Designing a minibinder for an AsnC family regulator

A lone tyrosine on a loop is the only aromatic residue in this site, which otherwise consists mostly of helical surface mixing charged, polar and aliphatic side chains. The target is an AsnC family transcriptional regulator from Pseudomonadota, possibly just one domain of it.

Target sequence: MHLTRYTDYSLRTLIYLGTRPEKLATIGEIATYHDISRNHLMKVVHQLGANGYIDTLRGKGGGIRLARPPKQIVVGDVVRSMEENMDIVACFQPDFNACVLAPACRLKTAMSEALQSFLATLDLYTLADLIGEQQKDMK

The binder has 77 residues and meets the target with two helices.

Starting binder: NVFQRIHARHFRETMRAIDEAFAEIFRRQREARERGLTVGERRAIHNRIAAGLQRTKARLEAQHQRRMRRAERAAAQ

Backbone model:
Amino acid sequence: MHLTRYTDYSLRTLIYLGTRPEKLATIGEIATYHDISRNHLMKVVHQLGANGYIDTLRGKGGGIRLARPPKQIVVGDVVRSMEENMDIVACFQPDFNACVLAPACRLKTAMSEALQSFLATLDLYTLADLIGEQQKDMK
Amino acid sequence: NVFQRIHARHFRETMRAIDEAFAEIFRRQREARERGLTVGERRAIHNRIAAGLQRTKARLEAQHQRRMRRAERAAAQ
Repeated sequence: MHLTRYTDYSLRTLIYLGTRPEKLATIGEIATYHDISRNHLMKVVHQLGANGYIDTLRGKGGGIRLARPPKQIVVGDVVRSMEENMDIVACFQPDFNACVLAPACRLKTAMSEALQSFLATLDLYTLADLIGEQQKDMK
Repeated sequence: NVFQRIHARHFRETMRAIDEAFAEIFRRQREARERGLTVGERRAIHNRIAAGLQRTKARLEAQHQRRMRRAERAAAQ
């Protein structure tokens, strides 16, 4: 699924950076660590930067770092940001054409609920929750 | 026809209920994160609202079935 790939790479990049907060990371080291094509990762990094999740510093000694604290990075919001102009946006438009056949109406409502549930579940987690930063909610 | 209108009404009511429940979930999760609530506390909020949605969906389904039965009886007269 096209959606999962971009989301997967984005989240892996953020996790990598969050577990290494004191050092700038290069695209090359992240690509090698996750076995991801450099071209795909460059696109992911560009979008993460455009959405304010990372800072990119050019030049010798430069690299990539988180732009926000991990506790302020909500997993569901990352997915929304990476998929804003794709099929997932269409799925959150409940005003399909007027539905006159009961099975088709039921499918549309089920699909809408499933997709909203997917994002709501991801909204339970921040990047801090994923990387194990000190949250007092884990027992 | 009357059956089409009944189905369209049920669709609108069900979609509204779904959208309202998730809008509340998204809002409450933002507020809970700002207050520093734990993942467990945030999950409890999510689960409570989701359970409420399931009760609303059951009520709407029962109402829909009553409307369908009335329309079927009227068509048989």

All structures and outcomes here are computed predictions, untested by experiment. Each design makes one or more swaps in the parent, the best binder so far, and is compared with it.

1. What does I18H do in the binder's first helix? The design is expected to be a much weaker binder. In the parent, I18 rests against the target's E113, but with histidine the model cannot place the binder reliably. A polar ring probably fills this spot less well than a branched hydrocarbon.

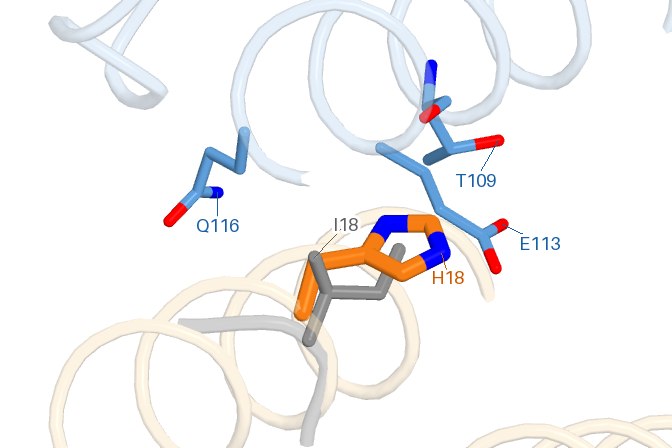
I18H near target T109, E113 and Q116, overlaid on the parent's pose, with the old side chain gray, the new one orange and target residues blue. These views use one predicted model apiece and draw its polar contacts as dashes; some don't hold up in repeat predictions, and the text doesn't count them.

2. How does Q54R fare in the second helix? Weaker binding is expected. Q54 hydrogen-bonds to the target's E113, whereas arginine finds no lasting partner, and binder F11 also loses touch with target T109. Opposite charges alone do not make a salt bridge; glutamine's shorter reach seems to fit better.

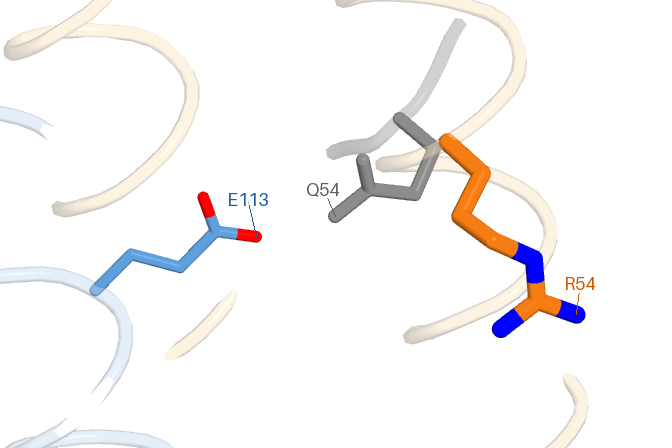
Q54R beside target E113.

3. What comes of A8F/R33Y/V39R/L53Y, spread over both helices? The expected result is a much weaker binder. A8, V39 and L53 only graze the target in the parent, while R33 lies against target V74 and hydrogen-bonds to the backbone of D123. No dependable pose remains. Added bulk or the lost bond could be responsible, but no swap can be singled out.

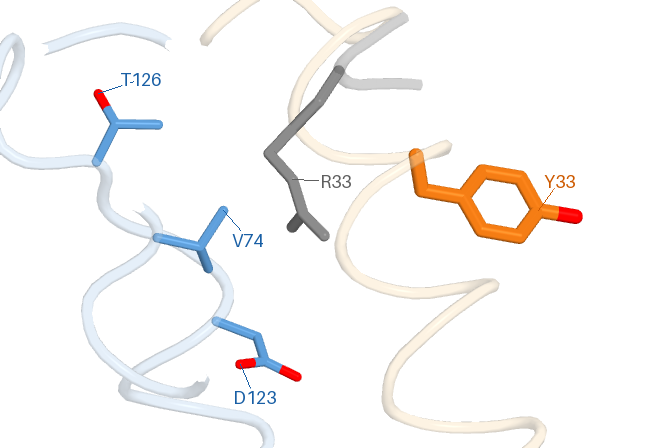
R33Y overlaid on the parent's pose, with target V74, D123 and T126.

4. And H7E/K57L, one swap in each helix? This design is expected to be a stronger binder and becomes the parent. E7 keeps histidine's contact with target A102 and adds a salt bridge to R106, while L57 gives up lysine's bridge to E113. Binder V39 settles against target Y125, and F11 and T14 lose contact with T109. The new charge pair may help, though neither swap is tried alone.

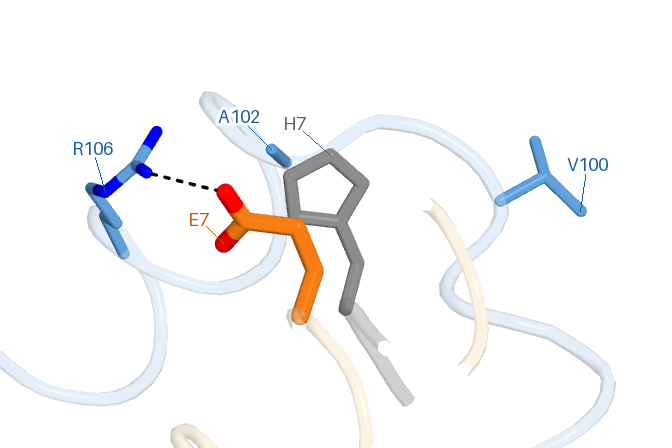
H7E with target V100, A102 and R106.

5. Does N47D, in the second helix, make a difference? It is expected to weaken binding greatly. N47 has no persistent contact with the target, yet the aspartate version has no trustworthy pose. The contacts do not explain this result.

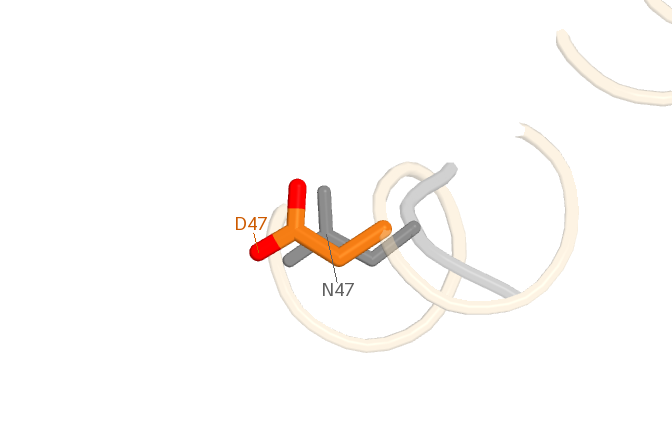
N47D, with no target residue close enough to draw.

6. What happens with F26R in the first helix? A stronger binder is expected, and this becomes the parent. By now F26 only brushes the target's D77, R80 and D123. Arginine forms a salt bridge with D77 and lies along R80, so the attraction apparently outweighs having two positive charges close together.

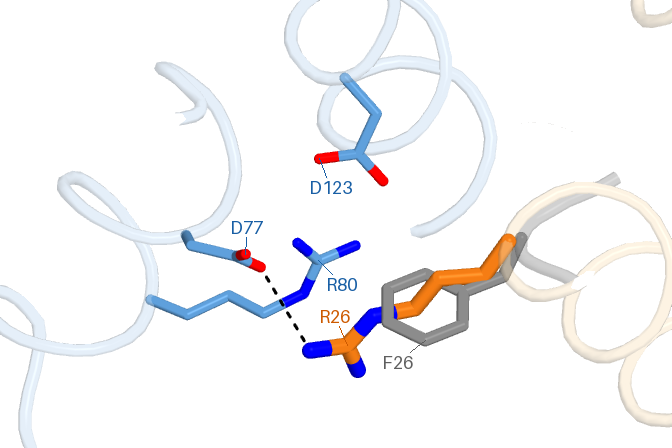
F26R with target D77, R80 and D123.

7. Where does D19H/R26W/R43K/H46S lead? It gives what is expected to be a much weaker binder, with no reliable placement. Each replaced residue has a job: D19 hydrogen-bonds to target Q116, R26 pairs with D77, R43 touches L124 and bonds to Y125, and H46 covers A120 and L124. Any of these changes could contribute.

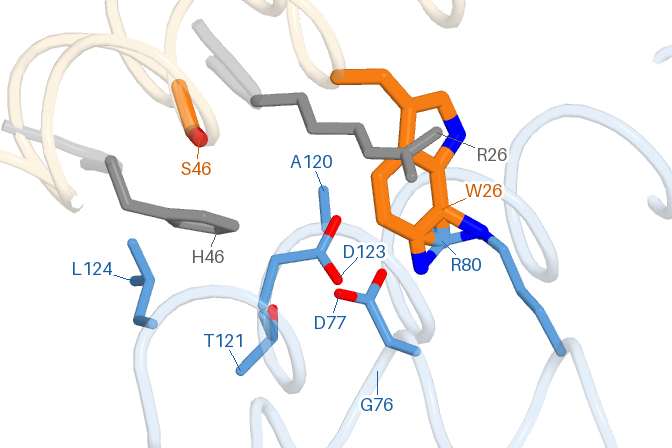
R26W and H46S near target D77, R80, A120, D123 and L124.

8. What about R42W, in the second helix? Binding is expected to be much weaker. R42 both hydrogen-bonds to the backbone of target L124 and forms a salt bridge with D129. Tryptophan lacks the charge and flexible reach for this double role, which may be why the pose becomes uncertain.

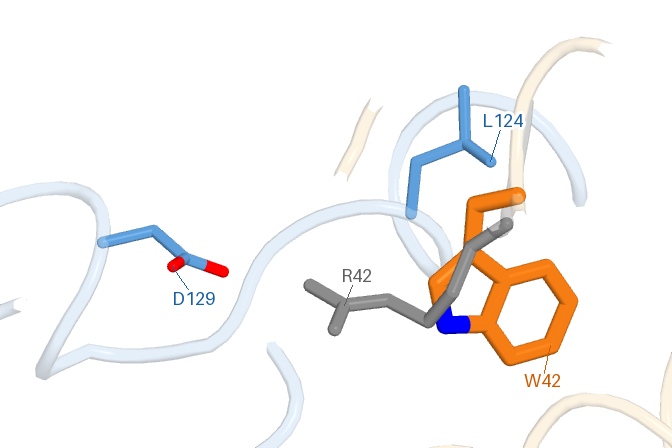
R42W overlaid on the parent's pose, with target L124 and D129.

9. How does N1S/M15Q/D19N/Q29L, at the chain's start and along the first helix, compare? It is expected to bind more strongly and takes over as parent. Position 1 stays off the target. Q15 trades methionine's packing on target T109 and S112 for a hydrogen bond to S112, and N19 keeps the bond to Q116 without a charge. L29 nestles against D123 and L124, which glutamine hardly reached. The new bond and the new packing are both plausible contributors.

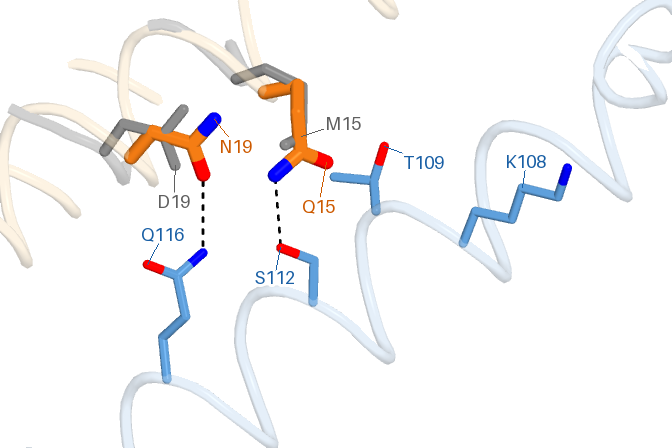
M15Q and D19N with target K108, T109, S112 and Q116.

10. What follows from R33M/R43W, one in each helix? The pair is expected to make a weaker binder. M33 spreads over target V74, L124, Y125 and T126 but cannot keep arginine's bond to the D123 backbone. W43 retains the contacts with L124 and Y125 and adds T121, while binder H64 loses its bond to target R106. The extra packing seems not to repay the lost hydrogen bonds.

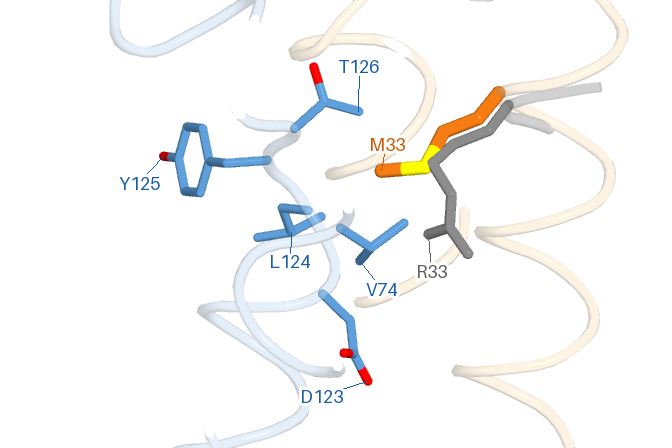
R33M with target V74, D123, L124, Y125 and T126.

11. Does V39I, in the second helix, shift the balance? The design is expected to bind about as well as the parent, which stays. Valine touches the target's Y125 and D129, and isoleucine only Y125. The extra carbon appears to be tolerated without adding anything.

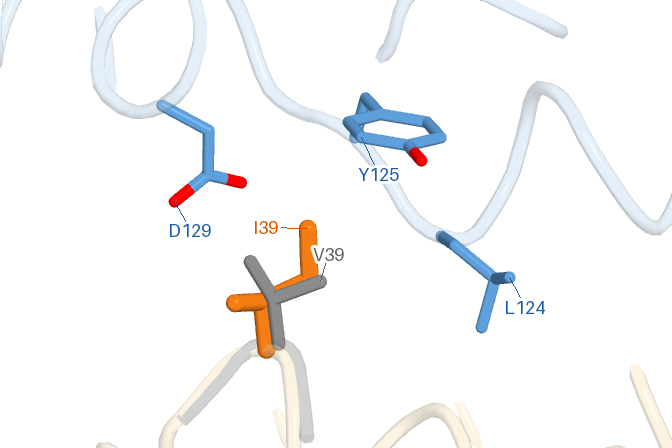
V39I with target L124, Y125 and D129.

12. What does R26F, restoring the starting residue, do now? It is expected to yield a weaker binder. Phenylalanine still leans on target R80, but the salt bridge to D77 is gone, and binder E61 and H64 both release target R106. This agrees with design 6 in favoring arginine here.

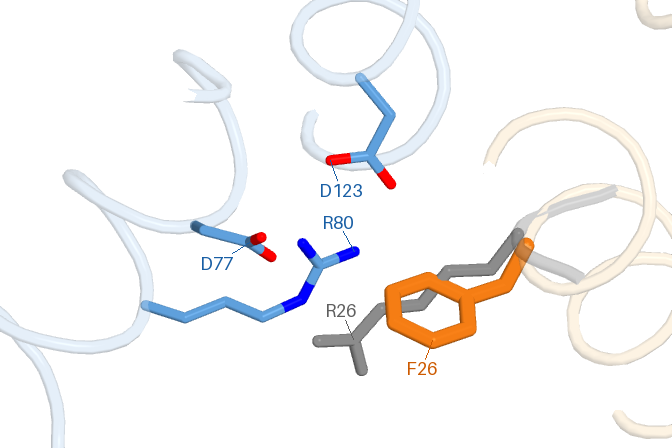
R26F with target D77, R80 and D123.

13. How does E7S/Q15M/R33E/V39M turn out? A much weaker binder is expected, and its pose is unresolved. In the parent, E7 touches target A102, Q15 bonds to S112, R33 grips V74 and the D123 backbone, and V39 meets Y125 and D129. Glutamate at 33 would bring negative charge near an acidic residue, but that is only one possible cause among four swaps.

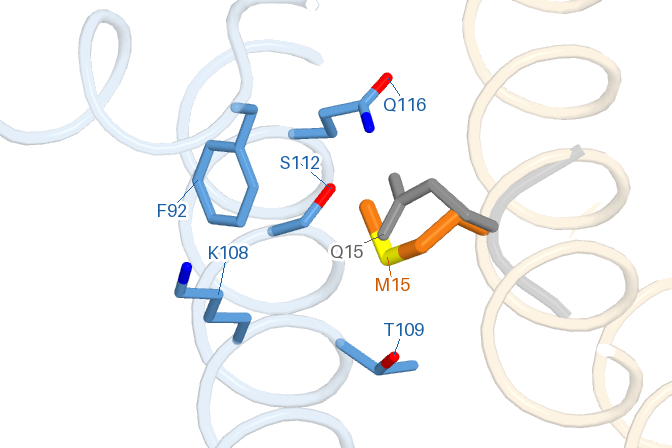
Q15M overlaid on the parent's pose, with target F92, K108, T109, S112 and Q116.

14. What is the effect of F22H/R43A, across the two helices? This too is expected to be a much weaker binder, with no credible pose. F22 lies across target Q116, S117 and A120, and histidine offers a smaller, more polar ring. Alanine cannot reproduce R43's packing on L124 or its bond to Y125. Either loss might matter.

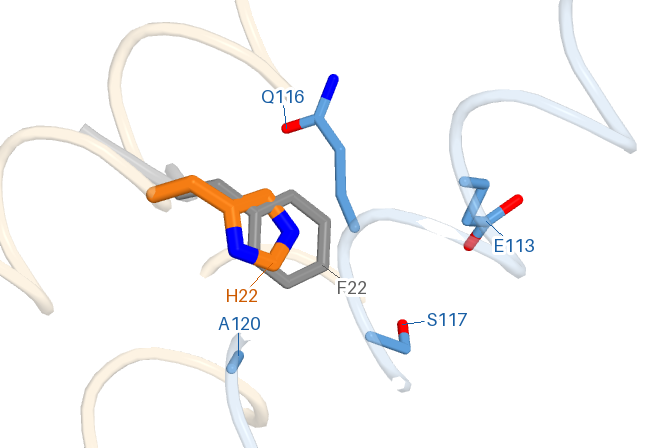
F22H with target E113, Q116, S117 and A120.

15. And E7L/L29N/V39I/E61A? The expectation is weaker binding. L7 still touches target A102, N29 exchanges packing for a hydrogen bond to the D123 backbone, and I39 meets L124 and Y125. A61 drops the salt bridge to R106, and binder R33 and H64 lose their bonds to D123 and R106. Since V39I alone changes little, the other swaps are likelier causes.

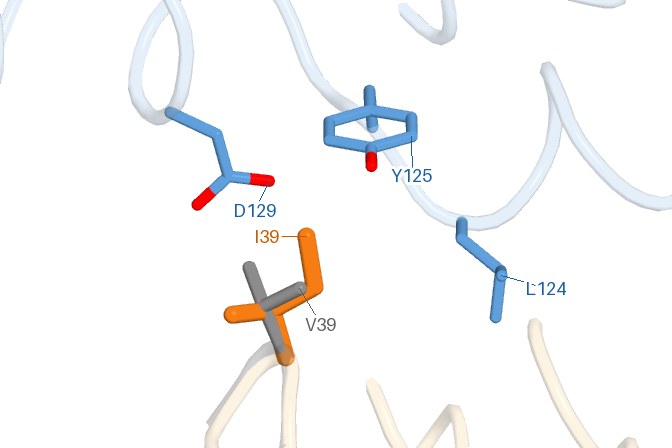
V39I with target L124, Y125 and D129.

16. What does R33F do in the first helix? The design is expected to bind much more weakly. Phenylalanine touches target V74 and T126 but offers no hydrogen bond to the D123 backbone, and binder V39 slips off Y125. This single swap suggests that packing alone cannot replace arginine here.

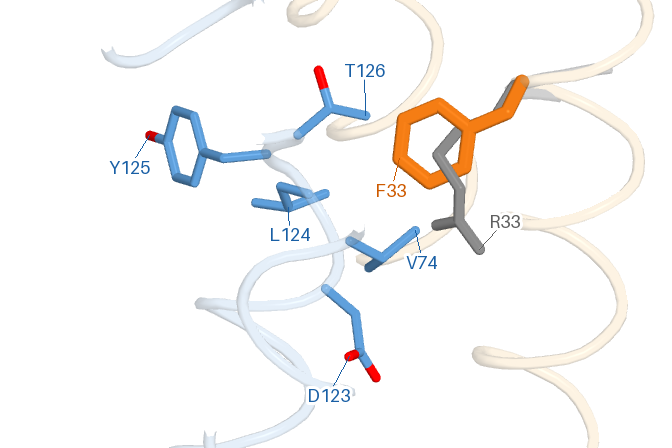
R33F with target V74, D123, L124, Y125 and T126.

The best overall is design 9, carrying N1S/H7E/M15Q/D19N/F26R/Q29L/K57L. It is expected to be a much stronger binder than the start, and its interface is predicted with confidence.

Final binder: SVFQRIEARHFRETQRAINEAFAEIRRRLREARERGLTVGERRAIHNRIAAGLQRTLARLEAQHQRRMRRAERAAAQ

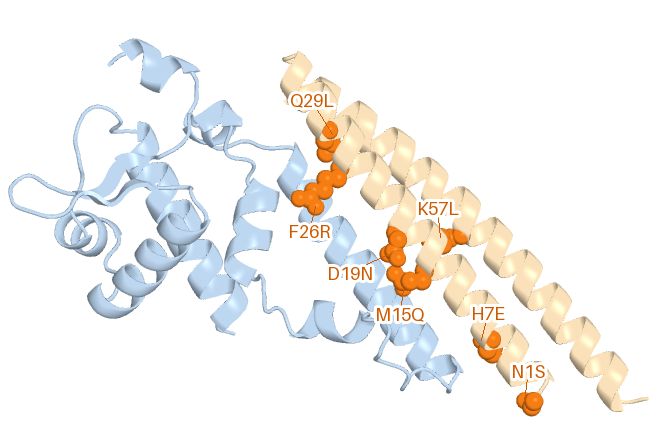
The final complex, with the target pale blue, the binder pale orange and side chains that differ from the start as orange spheres.

What does this target want? The predictions favor binder arginines at 26, facing target D77; at 33, reaching the D123 backbone; and at 42, joining the L124 backbone and D129. Along the target's central helix they favor isoleucine at binder position 18 and glutamine at 54, both against E113.

On less direct evidence, they also favor phenylalanine at 22, amides at 15 and 19 for target S112 and Q116, and E61 and H64 for target R106. Around target L124 and Y125, the preferred set is L29, R43, H46 and valine or isoleucine at 39. The predictions argue against aromatic rings in place of the three key arginines, histidine at 18, arginine at 54 and aspartate at 47.